User: The target is a PqqA binding protein from Thiotrichales, possibly a single domain of it: MSELNLTSVPKLAAGYRFQWEEVQQTHVLLYPEGMVQLNDTAAAVLALCDGQRNVQTLIADLERDYEIEGLQEDVLQFLVQAQAEGWIRYG

The starting design is a 65-residue minibinder: EPLPETAEEAYREIRRRARRSFPSARDRYDALLRLAERAAPRFSPAERRRLAFLVLLFGVLEVSR

The predicted pose of the binder on its target:
Amino acid sequence: MSELNLTSVPKLAAGYRFQWEEVQQTHVLLYPEGMVQLNDTAAAVLALCDGQRNVQTLIADLERDYEIEGLQEDVLQFLVQAQAEGWIRYG
Amino acid sequence: EPLPETAEEAYREIRRRARRSFPSARDRYDALLRLAERAAPRFSPAERRRLAFLVLLFGVLEVSR
């Protein structure tokens, strides 16, 4: 967990999938025992956890897309917590 | 008590107040949104975007529990 760094490549944990939920008008994370209701911001971050880009690139993409600077510490903190929840893992 | 001047510190104080006052995760999330909206006029447009980003991003962890 404390080994997370900018070169880590996050991806959704096994059994977790993105899905758009028409009734809720939002994305959800589905897993065998239930679901996590997301919002557009959390969905955008987790969509970038695709196993293809490292955290450094993920942060840069978010800063560009949202026109926000200085997200590194916040995004790293979110990813640590998402890993603790079991939503993501690192390759 | 007045909110701190940075968006990050303001978010942490808003979260602390919401957790103290509202035991339900749904109520805490709603309180985060209301308190952030009340705080927004004191911040620059860039800091408002940062506050909103933080509230939405970390708010999902409040409702997942």
């Amino acid at each position: 967990m404390s080994e997370l760094n900018l070169t880590s490549v996050p991806k959704l944990a096994a059994g977790y999938r993105f899905q758009w939920e028409e009734v809720q008008q939002t994305h959800v994370l589905l897993y065998p025992e239930g679901m996590v209701q997301l919002n557009d911001t959390a969905a955008a971050v987790l969509a970038l956890c695709d196993g293809q880009r490292n955290v450094q690139t993920l942060i840069a993409d978010l800063e560009r897309d949202y026109e926000i600077e200085g997200l590194q510490e916040d995004v790293l903190q979110f990813l640590v917590q998402a890993q603790a929840e079991g939503w993501i893992r690192y390759g | 008590e007045p909110l701190p001047e940075t968006a990050e510190e303001a978010y942490r104080e808003i979260r602390r107040r919401a957790r103290r006052s509202f035991p339900s995760a749904r109520d805490r999330y709603d309180a985060l949104l209301r308190l952030a909206e009340r705080a927004a006029p004191r911040f620059s447009p860039a800091e408002r975007r940062r506050l909103a980003f933080l509230v939405l991003l970390f708010g999902v962890l409040e409702v997942s529990r």

How does it sit on the target?

Advisor: All structures and binding effects here are inferred by computation, not observed. The binder's third helix lays Phe53, Leu57 and Phe58 across a largely nonpolar target surface that includes Val45, Ile68, Leu71 and Phe78. Just beyond that helix, Val60 and Leu61 reach target Trp87. Binder Arg50 and Arg65 form salt bridges with target Asp74 and Glu85, respectively. This design is the reference until a mutant improves on it.

User: Does a mutant with arginine in place of Asp30 and leucine in place of Val60 bind more tightly than the reference?

Advisor: No, it is predicted to bind less tightly. Asp30, in the second helix, has no lasting target contact, while the loop residue Val60 nestles among target Leu38, Ala42, Phe78 and Trp87. The mutant cannot be placed reliably, and the pair alone does not reveal which replacement matters.

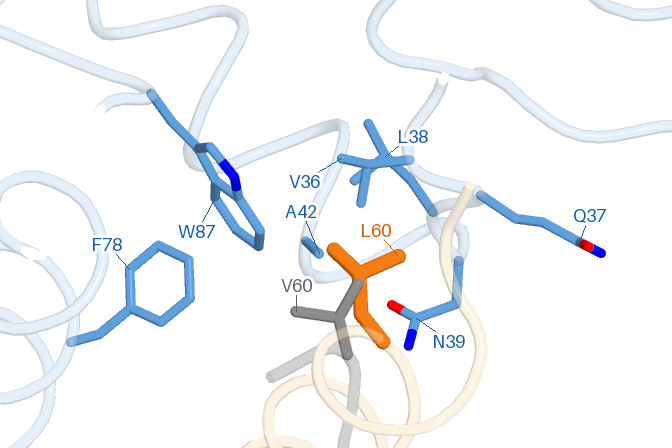
Leucine (orange) in place of Val60 (gray), overlaid on the reference pose, with target Leu38, Ala42, Phe78 and Trp87 in blue. The close-ups each come from a single predicted structure, whose polar contacts are dashed; the text follows the consensus of the predictions, so the two can differ.

User: How does leucine in place of Val60 fare alone?

Advisor: It fares worse in the predictions, again with an uncertain position. Leucine is longer than valine and branches farther from the backbone, so it may fit this nonpolar patch poorly.

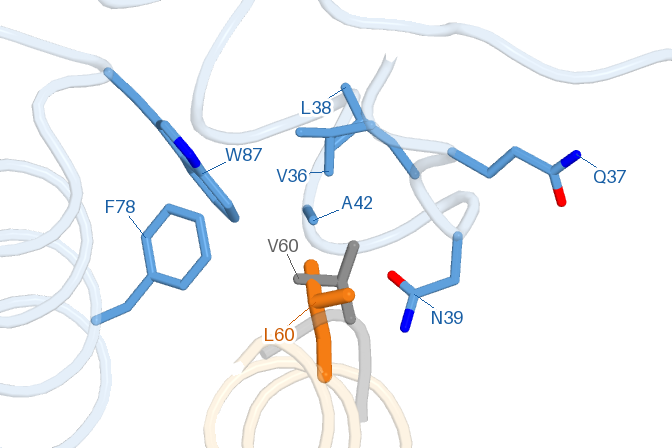
Leucine in place of Val60, near target Leu38, Ala42, Phe78 and Trp87.

User: Do glutamate in place of Leu57 and valine in place of Leu61 enhance binding?

Advisor: No, they reduce predicted binding. Leu57 rests against target Thr41, Val45 and Phe78, and the strand residue Leu61 against target Phe78, Gln81 and Trp87. No dependable arrangement emerges. Burying a charge and shortening a nonpolar side chain could each be costly.

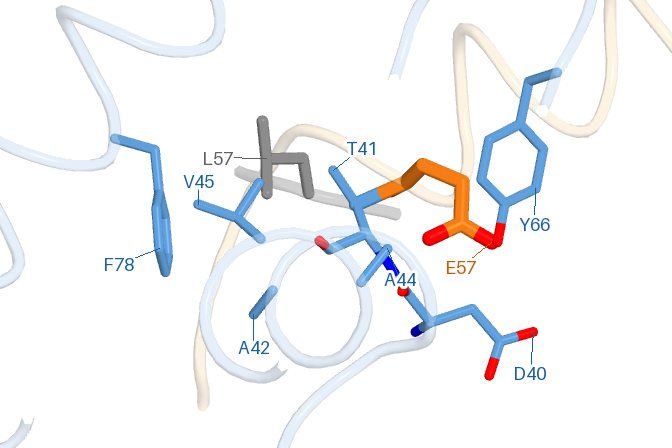
Glutamate in place of Leu57, near target Thr41, Val45 and Phe78.

User: Do lysine in place of Arg15 and glycine in place of Glu62 improve complementarity?

Advisor: Yes, modelled binding improves, and this mutant becomes the reference. Neither original residue holds a steady target contact. Lys15, in the first helix, now lies against target Asp74 and Gln77 and forms a salt bridge with the aspartate, while Gly62, at a strand position, grazes target Glu85. Binder Glu8 also ceases to sit near the like charge of target Asp74. Better charge pairing is a plausible cause, though neither replacement is tested alone.

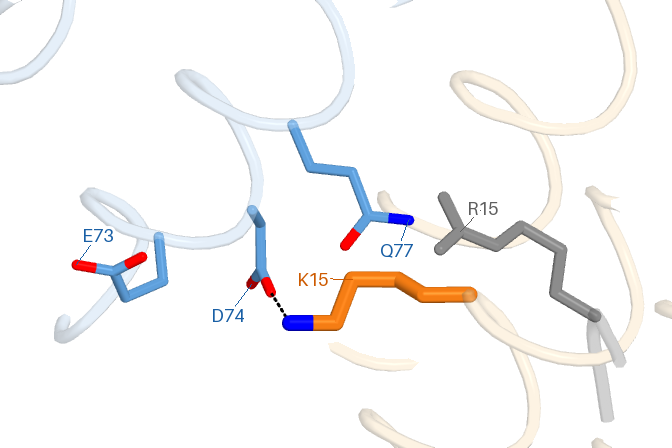
Lysine in place of Arg15, with the old binder overlaid on the new pose, near target Asp74 and Gln77.

User: With isoleucine in place of Val60, does the binder hold on more tightly?

Advisor: No, less tightly, by prediction. In this reference, valine meets target Leu38, Ala42 and Trp87. Isoleucine trades Leu38 for Phe78, and binder Arg50 loses touch with target Leu71. Together with the leucine result, this suggests little room for anything larger than valine.

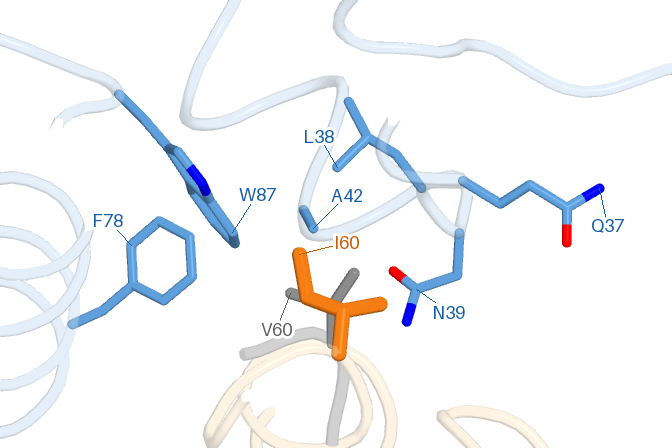
Isoleucine in place of Val60, near target Leu38, Ala42, Phe78 and Trp87.

User: How does asparagine in place of Arg50 compare with the reference?

Advisor: It is predicted to fare far worse. Arg50 lies along target Ile68, Gly70 and Leu71, hydrogen-bonds to the Gly70 backbone and pairs with Asp74. The mutant's placement is unresolved, but short, neutral asparagine presumably lacks the necessary reach and charge.

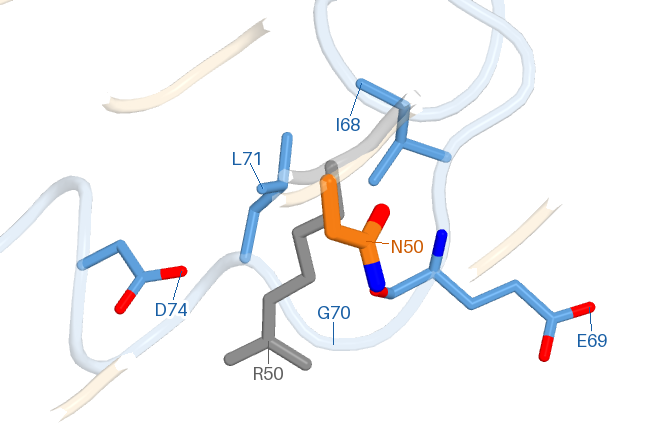
Asparagine in place of Arg50, overlaid on the reference pose, near target Ile68, Gly70 and Asp74.

User: Does lysine in place of Leu57 enhance binding?

Advisor: No, it sharply reduces computed binding and leaves no trustworthy pose. Leucine sits against target Val45 and Phe78, which probably offer nothing to compensate for stripping water from a charged group.

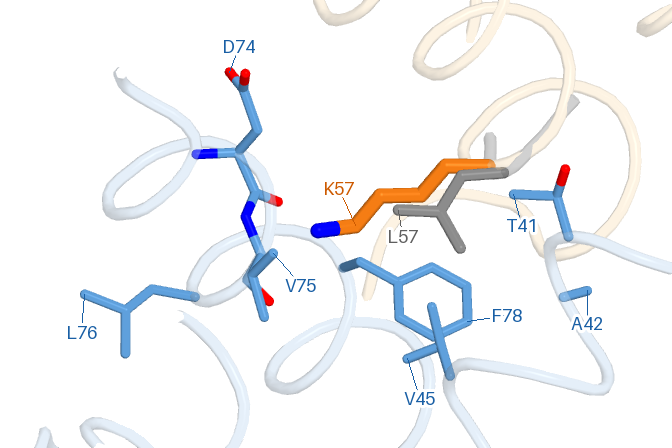
Lysine in place of Leu57, overlaid on the reference pose, near target Val45 and Phe78.

User: Do methionine in place of Phe53 and leucine in place of Phe58 improve the fit?

Advisor: No, predicted binding worsens greatly. Phe53 contacts target Thr41, Tyr66, Ile68 and Leu71, while Phe58 meets target Gln77 and Phe78. The mutant finds no clear position despite staying nonpolar, so ring shape may matter at one site or both.

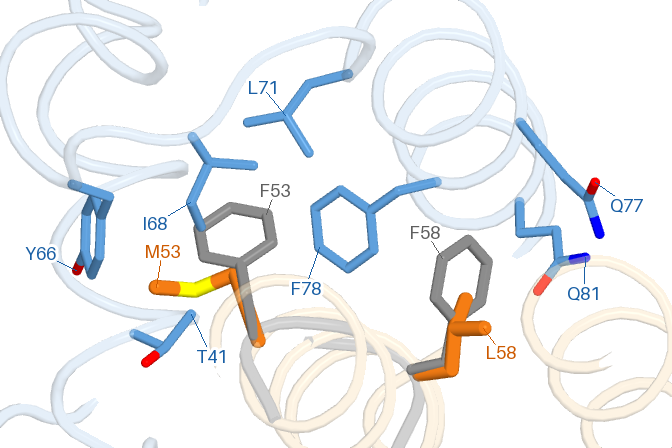
Methionine in place of Phe53 and leucine in place of Phe58, overlaid on the reference pose, near target Tyr66, Ile68 and Phe78.

User: Does arginine in place of Phe58 give tighter binding?

Advisor: No, binding is expected to be far weaker, and the new contacts are uncertain. A flexible, charged side chain seems a poor substitute for the ring beside target Gln77 and Phe78.

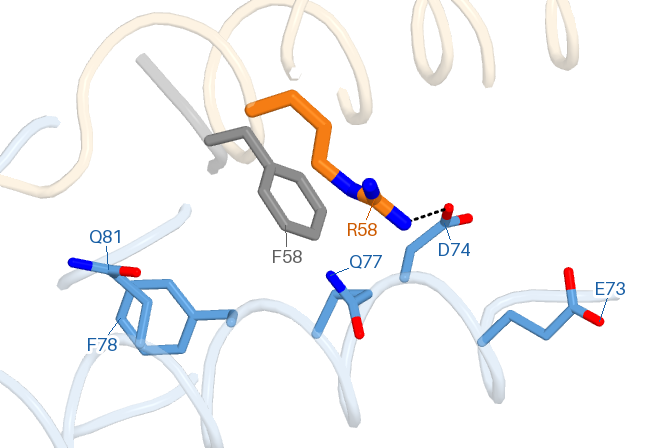
Arginine in place of Phe58, near target Asp74, Gln77 and Phe78.

User: How does tyrosine in place of Lys15 fare?

Advisor: Far worse in the predictions, with no settled placement. Tyrosine is bulky and neutral, so losing lysine's salt bridge to target Asp74 is a likely contributor.

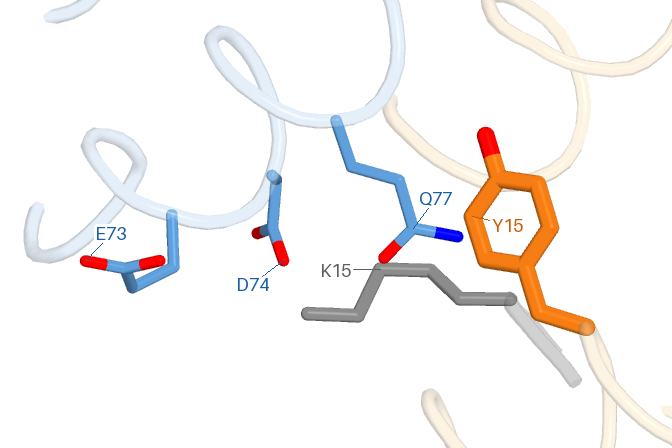
Tyrosine in place of Lys15, overlaid on the reference pose, near target Asp74 and Gln77.

User: Does alanine in place of both Arg19 and Leu54 enhance binding?

Advisor: No, it greatly reduces modelled binding. Arg19, in the first helix, only brushes target Gln77 and Gln81, while Leu54, in the third, leans on target Asp74. Alanines could leave gaps, but the mutant's pose is unclear and the two effects cannot be separated.

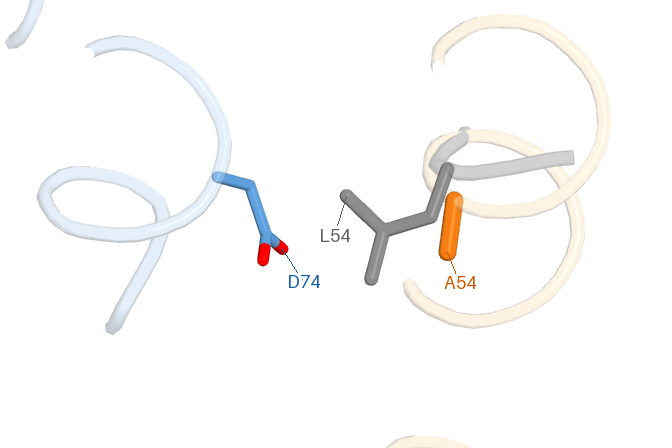
Alanine in place of Leu54, near target Asp74.

User: Does serine in place of Arg50 improve complementarity?

Advisor: No, computed binding becomes much worse, without a reliable arrangement. Like asparagine, serine cannot form a salt bridge with target Asp74, which supports a need for a long, positive side chain.

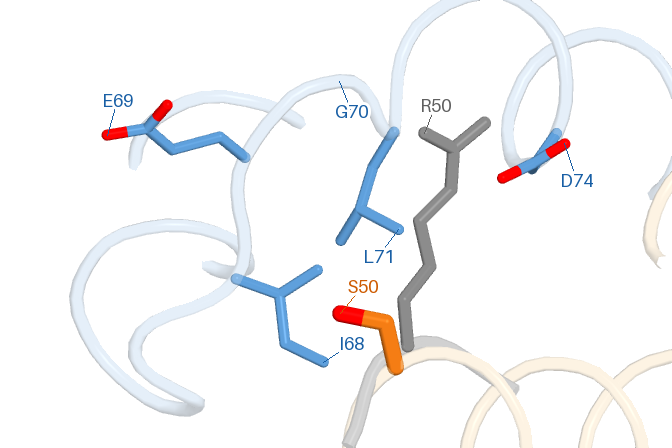
Serine in place of Arg50, overlaid on the reference pose, near target Ile68, Leu71 and Asp74.

User: Does a mutant with histidine in place of Lys15 and valine in place of Arg49 bind more tightly?

Advisor: No, it is predicted to bind far less tightly. Arg49, in the third helix, hydrogen-bonds to the backbone of target Glu67, which valine's side chain cannot do. Mostly neutral histidine is also a poorer partner for target Asp74. Either loss could matter, and the new contacts remain unknown.

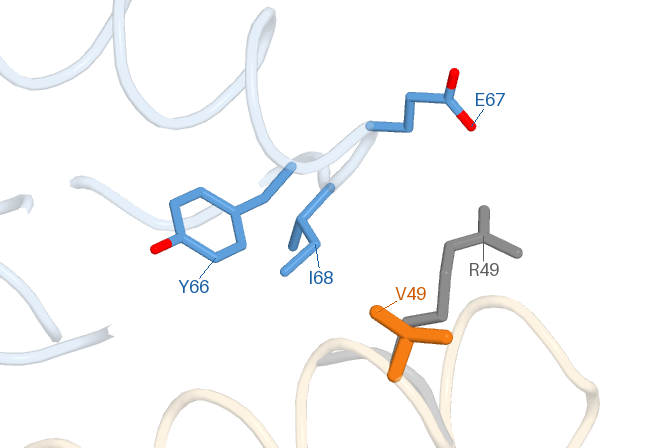
Valine in place of Arg49, overlaid on the reference pose, near target Glu67 and Ile68.

User: How does phenylalanine in place of Leu57 fare?

Advisor: Much worse, by computation, and it cannot be positioned with confidence. The larger ring may crowd target Val45 and Phe78. Alongside the lysine result, this suggests that both shape and nonpolar character count here.

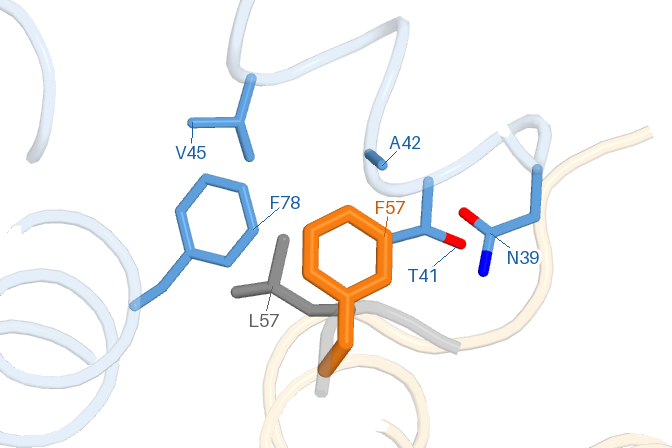
Phenylalanine in place of Leu57, near target Thr41, Val45 and Phe78.

User: Does serine in place of both Lys15 and Arg50 enhance binding?

Advisor: No, predicted binding falls steeply. The binder loses both positive partners of target Asp74 and has no well-defined pose. Serine at position 50 is already very damaging alone, so the share owed to position 15 is unclear.

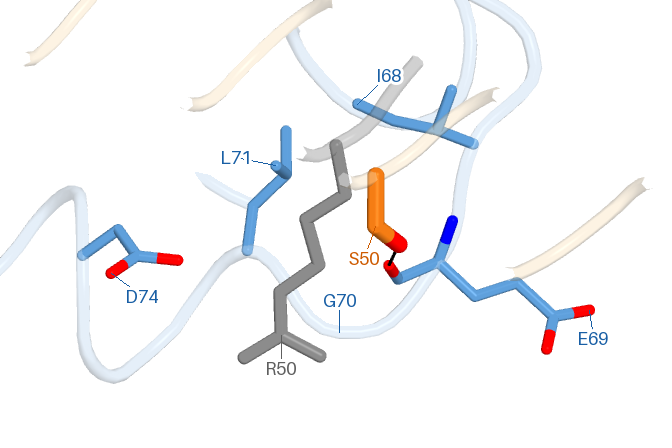
Serine in place of Arg50, near target Ile68, Gly70 and Asp74.

User: Do glycine in place of Ala18 and tryptophan in place of Leu56 improve the fit?

Advisor: No, modelled binding worsens greatly. Ala18 has no persistent target contact, whereas Leu56, in the third helix, touches target Asn39 and Thr41 and hydrogen-bonds through its backbone to Asn39. Glycine might loosen the first helix, or tryptophan might be too bulky. There is no dependable structure to help decide.

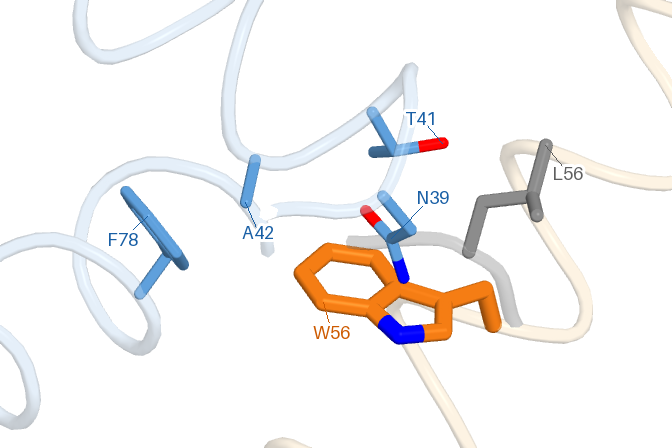
Tryptophan in place of Leu56, near target Asn39 and Thr41.

User: Does serine in place of Ala25 give tighter binding?

Advisor: Yes, predicted binding is far tighter, and this mutant becomes the reference. Neither residue at this loop position steadily contacts the target, but the pose shifts. The backbones of binder Lys15 and Ala18 gain hydrogen bonds to target Gln77 and Gln81, respectively, and binder Arg19 also bonds to Gln77. Binder Arg50 lets go of target Gly70, and binder Val60 of target Ala42. Serine may alter the loop's preferred shape, but its own contacts do not explain the gain.

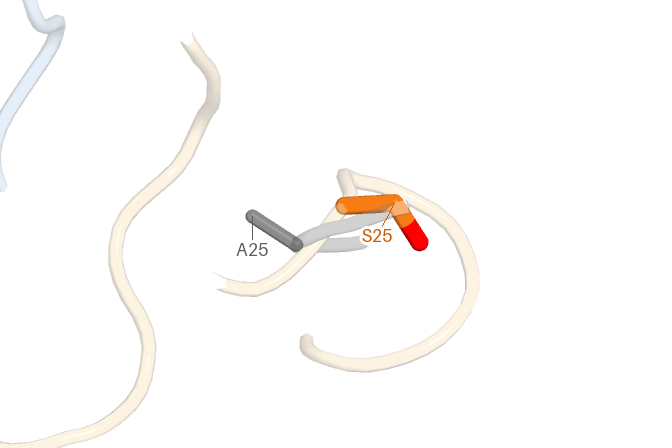
Serine in place of Ala25, with no target residue close enough to be drawn.

User: Which design is best overall?

Advisor: The one with lysine in place of Arg15, serine in place of Ala25 and glycine in place of Glu62. It has a confidently modelled interface and is predicted to bind far better than the start: EPLPETAEEAYREIKRRARRSFPSSRDRYDALLRLAERAAPRFSPAERRRLAFLVLLFGVLGVSR

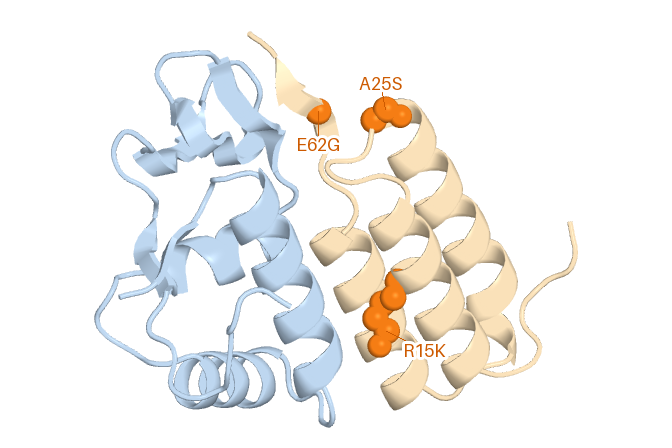
The final complex, with the target pale blue, the binder pale orange and side chains that differ from the start as orange spheres.

User: What does this target want from a binder?

Advisor: The predictions favor a closely fitted nonpolar core: binder Leu57 against target Val45 and Phe78, an aromatic ring at 58 beside target Phe78, and a compact valine at 60 by target Leu38 and Trp87. Binder Phe53 covers the patch around target Tyr66, and binder Phe22 and Pro23 adjoin target Trp87, though none of these is tested individually.

Around that core, they favor long, positive side chains at 15 and 50 facing target Asp74, and serine at 25, which comes with hydrogen bonds from the first helix to target Gln77 and Gln81. They disfavor charged side chains such as lysine at 57 or arginine at 58, extra bulk at 57 or 60, and neutral replacements for Lys15 or Arg50.